The target, a chitin-binding type-3 domain-containing protein from Pseudomonadota, had this sequence: MNLEELIAKTCVIGVSYFDTNGELMKQTQFAGQVLKVDAELGITVQLRHTDTSVQQADFIVPPNLDAWFKAPPGHYKHAPSGVDMENPDYLVTWNVYRTQENKPEGQHEWWEWVPNTERPQVGQDAGAG

The starting design, a minibinder of 74 residues, had this one: NPPPISEEERIRLQGIAARAKVTIAESEKQVAAFKKQVEEQGTQLYEDHYFFLTVRLKNLIKILMFVEYKLANN

The predicted pose of the binder on its target:
Amino acid sequence: MNLEELIAKTCVIGVSYFDTNGELMKQTQFAGQVLKVDAELGITVQLRHTDTSVQQADFIVPPNLDAWFKAPPGHYKHAPSGVDMENPDYLVTWNVYRTQENKPEGQHEWWEWVPNTERPQVGQDAGAG
Amino acid sequence: NPPPISEEERIRLQGIAARAKVTIAESEKQVAAFKKQVEEQGTQLYEDHYFFLTVRLKNLIKILMFVEYKLANN
């Protein structure tokens, strides 16, 4: 699979955020459609949620395809995240680790993105919330 | 002492930097807009979007810094 093949595909994106101690801080989910790909800047996903009151945002994830898995058929719904998508093409899972780097201006908060190929996937439980 | 980058690579890196700068400016606007939404409405949904956008913005800035470092050290 190459990046260009993702254009127009739908996905549900799961992101797990870890603090500097490696402890889970937060998990979020997003659903959308791939608008464009850039081998350096990443894969741009337009939000395809049902809640039109939220301002439009295009989410960008890193261009590493190791995070992309063909989605089992099903209805993926998570009301708190505004996710409600029937038969997405892909599931995308990222772990993001908070890091700190000292600079002349002080500490800077950075995030390292790691594809989560080890996280157990929910099989046909497409309605999990 | 890495070898100097080729002119073709320099042009490519300059293109990446230009695209990153545009994308960062757009992302900064989105972050500001969602920060305002969080302050006004404060729902978990808006907070989750705001948080993701800030993490993404940091990632874009890191890409730009790396590219500019390469351009400066040829």

The site consisted mostly of target strands and loops. Binder helix 2 lay across an aromatic surface that included target Tyr17, Phe30, Phe59, Trp110, Trp111 and Trp113. Helix 1 ran from the target's acidic Asp38 and Glu40 to its Gln55 and Ala57. All structures and binding effects described here were predicted by a model, and experiments might show something different.

Step 1 changed binder Tyr46 to Ala, removing a helix 2 ring that rested against target Val54. The variant ranked better and became the current lead. Ala46 had no lasting contact, but binder Gln30, Ala33 and Gln37 gained hydrogen bonds to target Asp58, Gln55 and Ser53, respectively. Losing the bulky ring may have let helix 1 settle against this stretch.

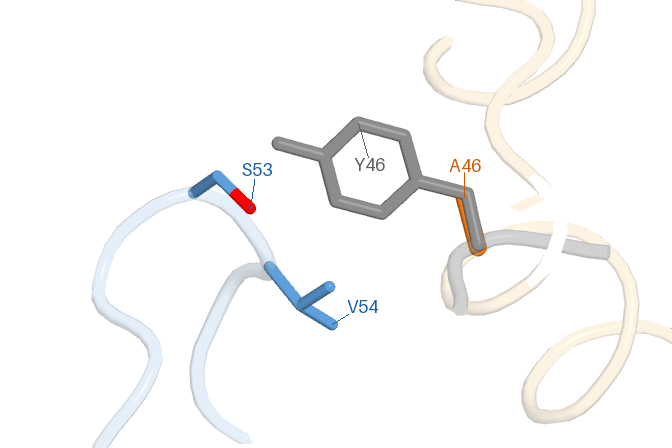
Tyr46 to Ala near target Ser53 and Val54, with the old side chain gray, the new one orange and target residues blue. In every panel, a dashed line is a polar contact in that particular model; a bond that most other predictions lack is treated as absent in the text.

Step 2 changed Gln37 to Met in helix 1, where the glutamine hydrogen-bonded to target Gln55 and the backbone of Ser53. Predicted affinity was lower, so glutamine stayed. Methionine, which lacks the amide for those bonds, leaned on target Val54 instead. Binder Ala33 also lost its bond to Gln55, and these losses apparently outweighed a new contact between binder Asn59 and target Trp113.

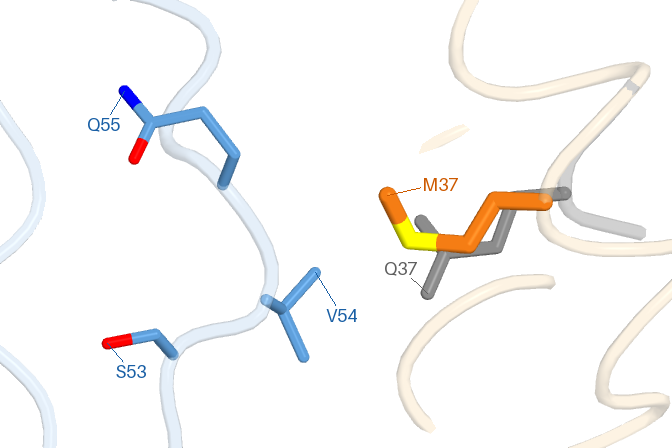
Gln37 to Met beside target Ser53, Val54 and Gln55.

Step 3 combined Gln30 to Met with His49 to Ile. Binder Gln30 had bonded to the backbone of target Asp58, while binder His49, in helix 2, touched target Phe30, Val54 and Phe59. This design was expected to be a stronger binder, and both substitutions were carried forward. Met30 lay against target Ala57 and Asp58, and Ile49 sat among target Phe30, Leu47 and Phe59. Such a nonpolar patch plausibly suited isoleucine better than a polar imidazole, although this step alone could not divide the credit.

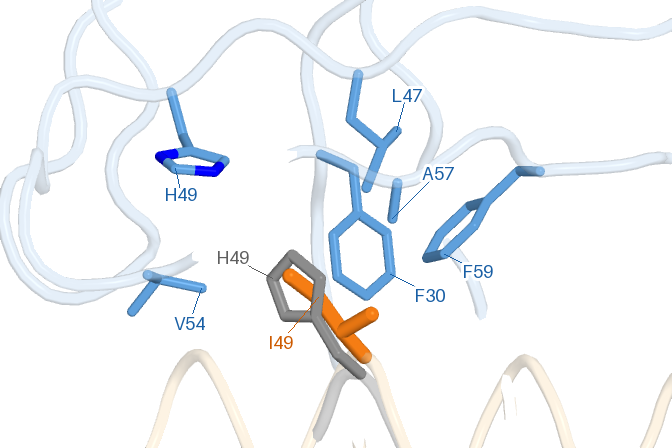
Binder His49 to Ile among target Phe30, Leu47 and Phe59.

Step 4 paired Arg12 to Met with Arg56 to Lys. In helix 1, Arg12 formed a salt bridge with target Glu40. In helix 2, Arg56 bonded to the target backbone at Leu41 and Ile60 and also touched Pro62 and Trp113. The pair ranked worse and was dropped. Met12 found no stable partner, and Lys56 kept contact with Ile60 but neither hydrogen bond. Either loss could have been responsible.

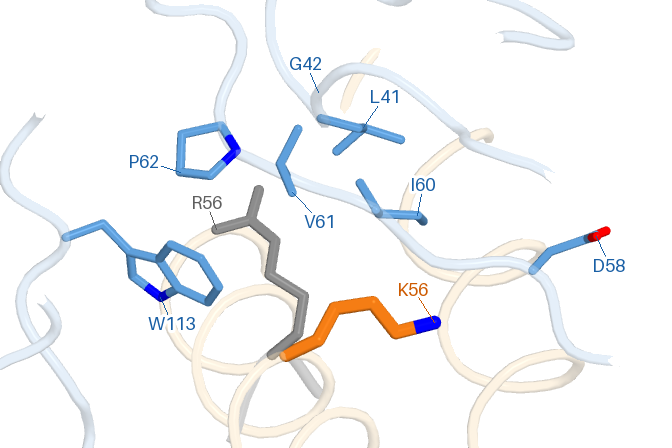
Arg56 to Lys near target Leu41, Ile60, Pro62 and Trp113.

Step 5 made two helix 1 substitutions, Met30 to Arg and Phe34 to Ala. Met30 had touched target Ala57 and Asp58, and the Phe34 ring had covered target Val54 through Ala57. Predicted affinity was far lower, and neither was kept. Arg30 gained a salt bridge to Asp58, but Ala34 lost hold of the target, and binder Ala33 and Gln37 lost hydrogen bonds to the adjoining loop. The ring may have been supporting those bonds.

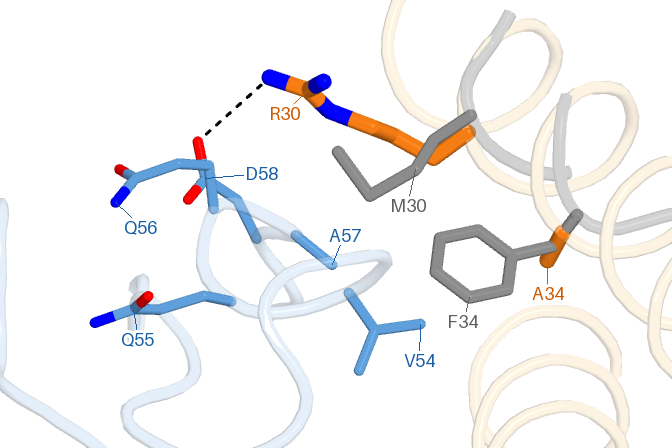
Phe34 to Ala and Met30 to Arg along target Val54 through Asp58.

Step 6 returned Met30 to Gln, giving up the methionine beside target Ala57 and Asp58. The design ranked about the same, and the current lead kept Met30. Glutamine restored the bond to the Asp58 backbone. Because this reversal cost so little, the gain in step 3 probably came mainly from binder Ile49.

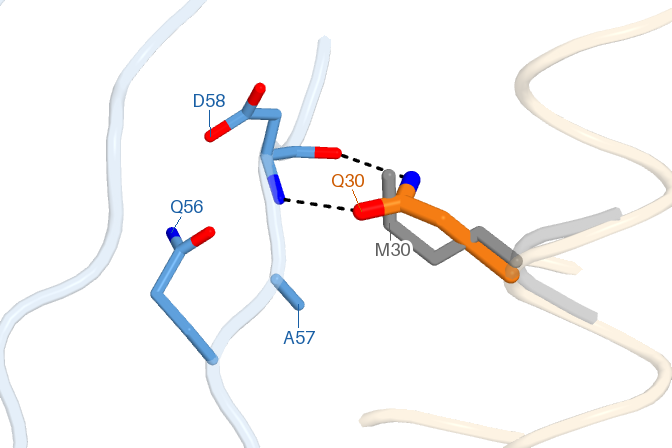
Met30 to Gln beside target Gln56, Ala57 and Asp58.

Step 7 changed only Phe34 to Val, again removing the ring that spanned target Val54 through Ala57. The variant was expected to be a far weaker binder and was set aside. Valine merely grazed target Gln55, and binder Ala33 and Gln37 each lost a bond to that residue. Nonpolar character alone seemed insufficient without the ring's reach and broad face, which also suggested that losing Phe34 could account for step 5.

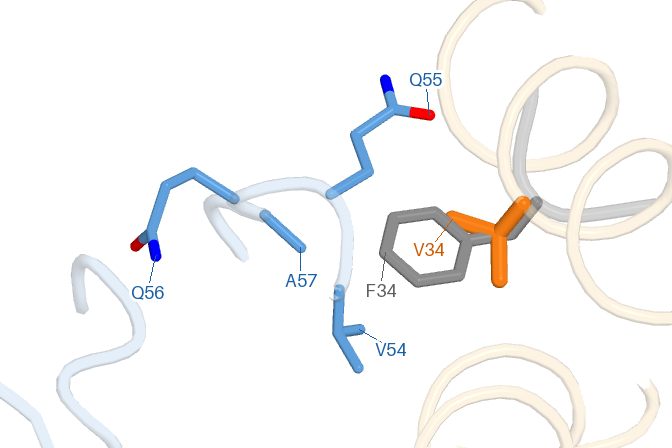
Phe34 to Val against target Val54, Gln55, Gln56 and Ala57.

Step 8 combined Ala33 to Tyr with Phe52 to Ile. The Ala33 backbone had bonded to target Gln55, while Phe52, in helix 2, contacted target Val15, Phe59, Ile60, Val61 and Trp113. The combination ranked worse and was not kept. Ile52 still reached target Phe30, Phe59 and Trp113, but Tyr33 made no persistent contact, and binder Phe34 and Gln37 lost part of their grip. Disturbance around the Gln55 loop was one possible cause, though the substitutions were not separated.

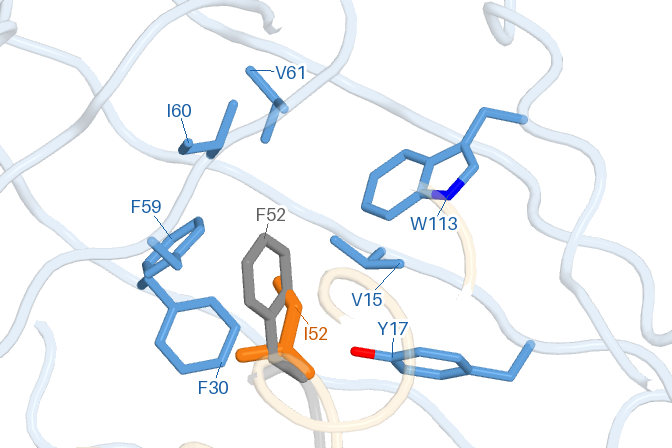
Phe52 to Ile among target Val15, Phe30, Phe59 and Trp113.

Step 9 changed Phe52 to Gly and Arg56 to Ser. These residues sat a helical turn apart, both touching target Ile60 and Trp113, with the arginine bonded to the target backbone at Leu41 and Ile60. Predicted affinity was higher, and this design became the current lead. Gly52 only skimmed target Tyr17 and Phe59, while Ser56 touched Phe59 and kept the Ile60 bond. Farther along, binder Lys58 and Lys62 gained bonds to the backbones of target Glu109 and Trp111, and binder Ile63 met target Leu41, although binder Asn59 lost its hydrogen bonds. Shrinking both side chains may have let helix 2 seat differently, a benefit that could be assigned only to the pair.

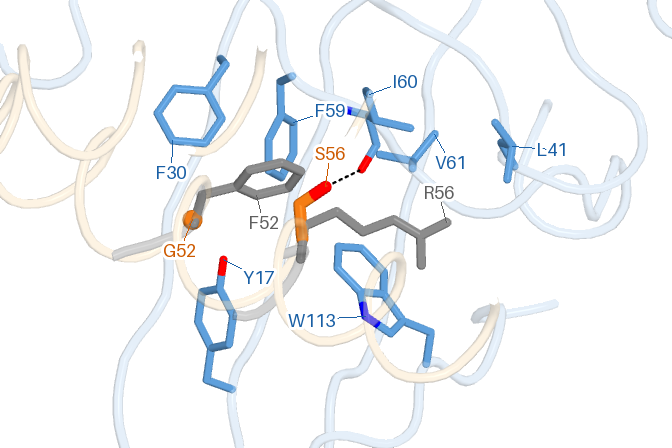
Arg56 to Ser and Phe52 to Gly near target Tyr17, Phe59, Ile60 and Trp113.

Step 10 changed Arg12 to Tyr at the salt bridge with target Glu40. Predicted affinity was essentially unchanged, and arginine stayed. Tyrosine lay against Glu40 and hydrogen-bonded to it, suggesting that a neutral donor could stand in for the positive charge.

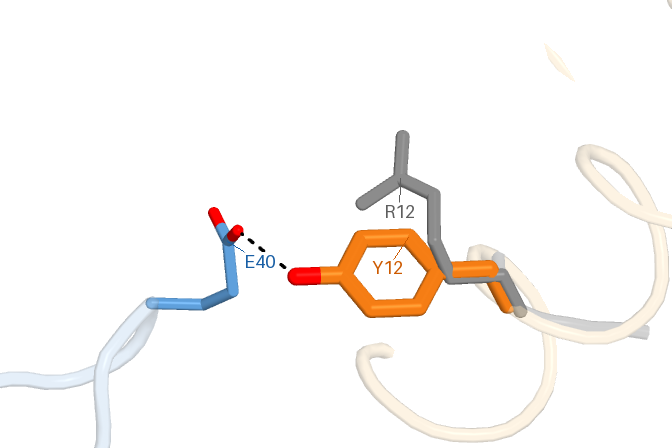
Arg12 to Tyr beside target Glu40.

Step 11 joined Gln37 to Tyr with Val55 to Trp. Gln37 had bonded to target Ser53 and Gln55, and Val55, in helix 2, nestled among target Tyr17, Trp111 and Trp113. The design ranked far worse and was discarded. Tyr37 traded the hydrogen bonds for contact with target Val54, while Trp55 reached target Val96 and lost Trp113. Binder Ala33, Phe34 and Ala46 also lost loop contacts. An indole may have been too large for the space valine filled, but the tyrosine could have contributed too.

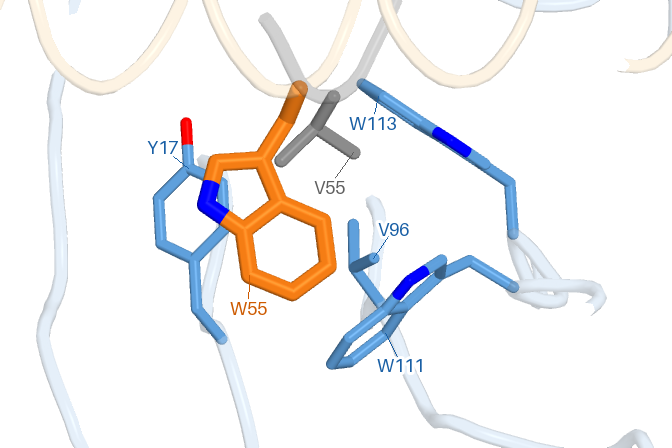
Val55 to Trp among target Tyr17, Val96, Trp111 and Trp113.

Step 12 repeated Gln37 to Met, now in the current lead, where glutamine still bonded to target Ser53 and Gln55. This time the variant ranked about level, and Gln37 was retained. Methionine touched both target Val54 and Gln55, perhaps compensating better than in step 2. The cost of a substitution could thus depend on the design around it.

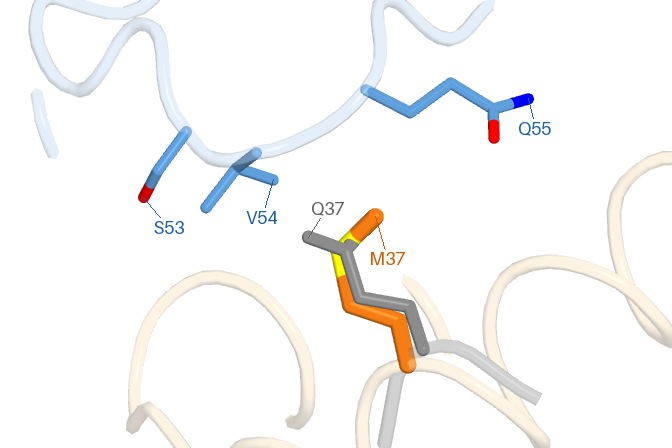
Gln37 to Met at the target loop of Ser53, Val54 and Gln55.

Step 13 combined Met30 to Gln with Asn59 to Gln. Met30 had rested on target Ala57 and Asp58, and Asn59, in helix 2, on target Trp113. Predicted affinity was similar, and neither was adopted. Gln30 again bonded to the Asp58 backbone, and Gln59 stayed on Trp113, so each appeared to offer an equivalent contact.

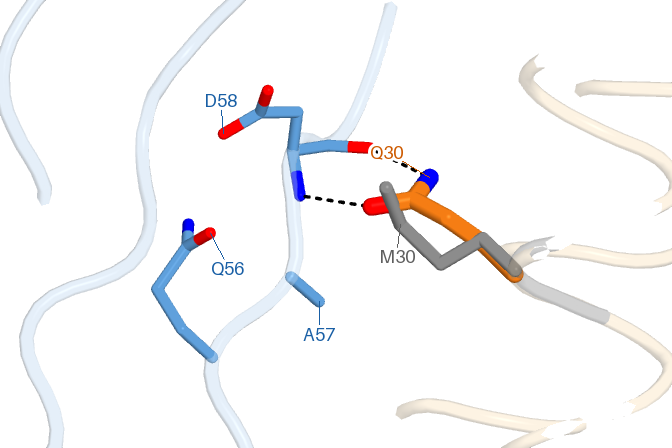
Met30 to Gln next to target Gln56, Ala57 and Asp58.

Step 14 changed Asn59 to Gln alone, at the contact with target Trp113. It too ranked about the same, leaving the current lead in place. The longer amide preserved that contact, making it unlikely that step 13 had concealed two opposing effects.

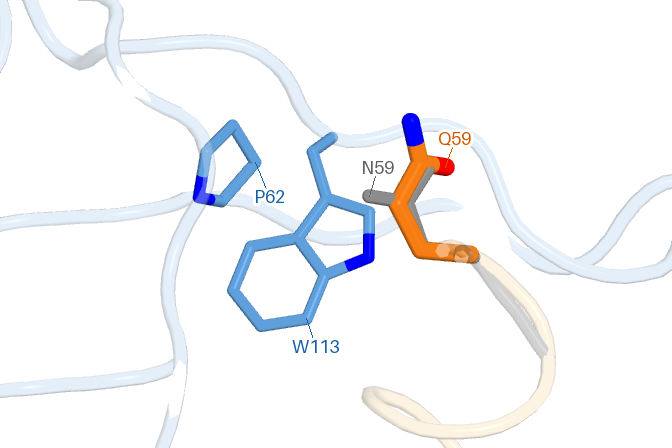
Asn59 to Gln near target Pro62 and Trp113.

Step 15 changed Gln44 to Tyr in helix 2, where glutamine only brushed target Lys26. The variant was expected to bind about as well and was not carried forward. Tyrosine found no regular partner, probably because the position lay at the edge of the interface.

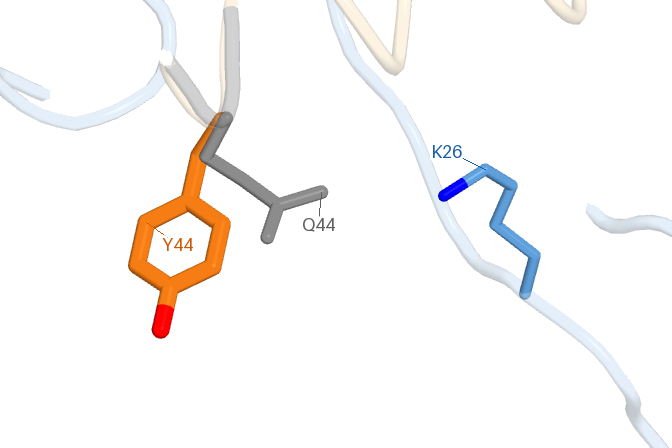
Gln44 to Tyr near target Lys26.

Step 16 paired Phe51 to Gly with Lys58 to Arg, both in helix 2. Phe51 had contacted target Tyr17, Lys26 and Trp111, while Lys58 bonded to the backbone of target Glu109 and lay along Trp110 and Trp111. Predicted affinity hardly moved, and the current lead stood. Gly51 scarcely reached Tyr17, and Arg58 kept only Trp110. The contacts did not explain why these losses were tolerated.

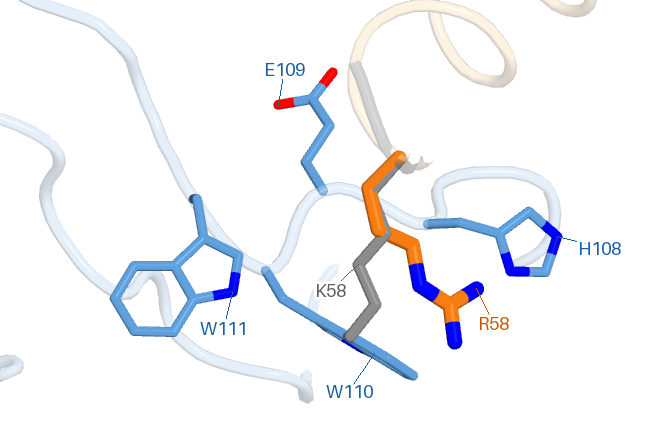
Lys58 to Arg beside target Glu109, Trp110 and Trp111.

Step 17 changed Gln41 to Arg in the loop between the binder's helices, where glutamine made glancing contact with target Ser53. The ranking was much the same, so glutamine stayed. Arginine formed no lasting interaction, and its charge presumably had little to act on.

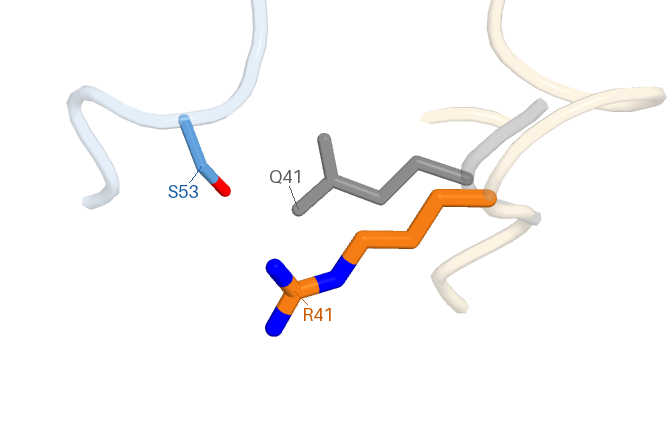
Gln41 to Arg near target Ser53.

Step 18 combined Ala46 to Thr with Leu53 to Ile, at helix 2 positions touching target Val54 and Phe59, respectively. Predicted affinity was comparable, and neither was kept. Thr46 maintained the Val54 contact, while Ile53 only grazed target Asp58 and Phe59. Threonine was apparently small enough to fit where tyrosine had fared less well.

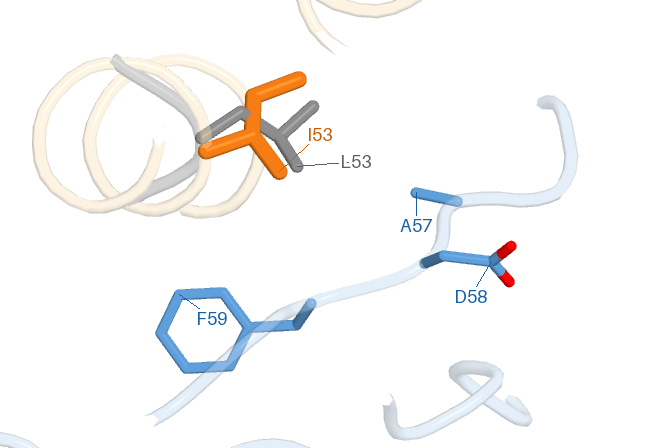
Leu53 to Ile beside target Ala57, Asp58 and Phe59.

Step 19 changed Asp48 to Leu and Ile61 to Pro in helix 2. Asp48 had formed a salt bridge with target Lys26 and touched target Thr28 and Phe30, while Ile61 rested on target Trp110. The variant was expected to be a weaker binder and was dropped. Leu48 made only faint contacts, Pro61 made no steady ones, and binder Lys58 and Lys62 lost their bonds to the target backbone. Both the missing charge and proline's tendency to disrupt a helix were plausible causes.

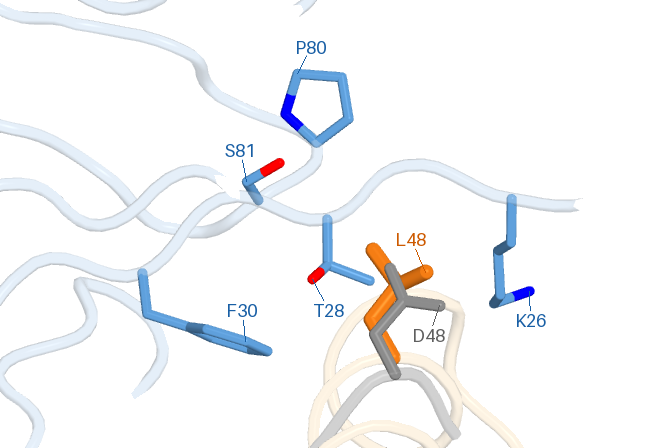
Asp48 to Leu among target Lys26, Thr28, Phe30, Pro80 and Ser81.

The best design overall was the lead from step 9, which ranked far better than the start and had a confidently predicted interface. It carried Gln30 to Met, Tyr46 to Ala, His49 to Ile, Phe52 to Gly and Arg56 to Ser.

Its sequence was: NPPPISEEERIRLQGIAARAKVTIAESEKMVAAFKKQVEEQGTQLAEDIYFGLTVSLKNLIKILMFVEYKLANN

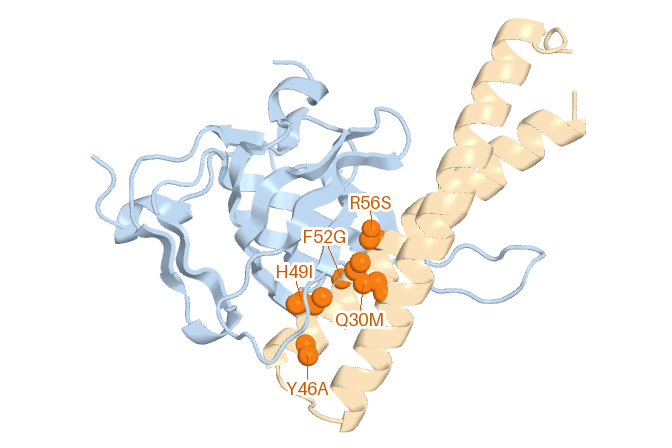
The whole final complex, with the target pale blue, the binder pale orange and side chains that differ from the start as orange spheres.

On binder helix 1, the predictions favored a broad aromatic side chain at position 34 to cover target Val54 through Ala57, with binder Ala33 and Gln37 hydrogen-bonding alongside. Position 30 accepted methionine or glutamine, and position 12 accepted arginine or tyrosine as a partner for target Glu40.

On helix 2, they favored a small residue at 46, a nonpolar isoleucine at 49 against target Phe30 and Leu47, and glycine at 52 together with serine at 56. The preferred design also kept Asp48 opposite target Lys26, a compact Val55 among the target's aromatic rings, and Lys58, Ile61, Lys62 and Met65 around target Trp110. Larger side chains at binder positions 41 and 44 offered no predicted gain. The clearest thing to avoid was shrinking Phe34, while paired substitutions also argued against bulky rings at 37 and 55, and against losing the charge at 48 while placing a proline at 61.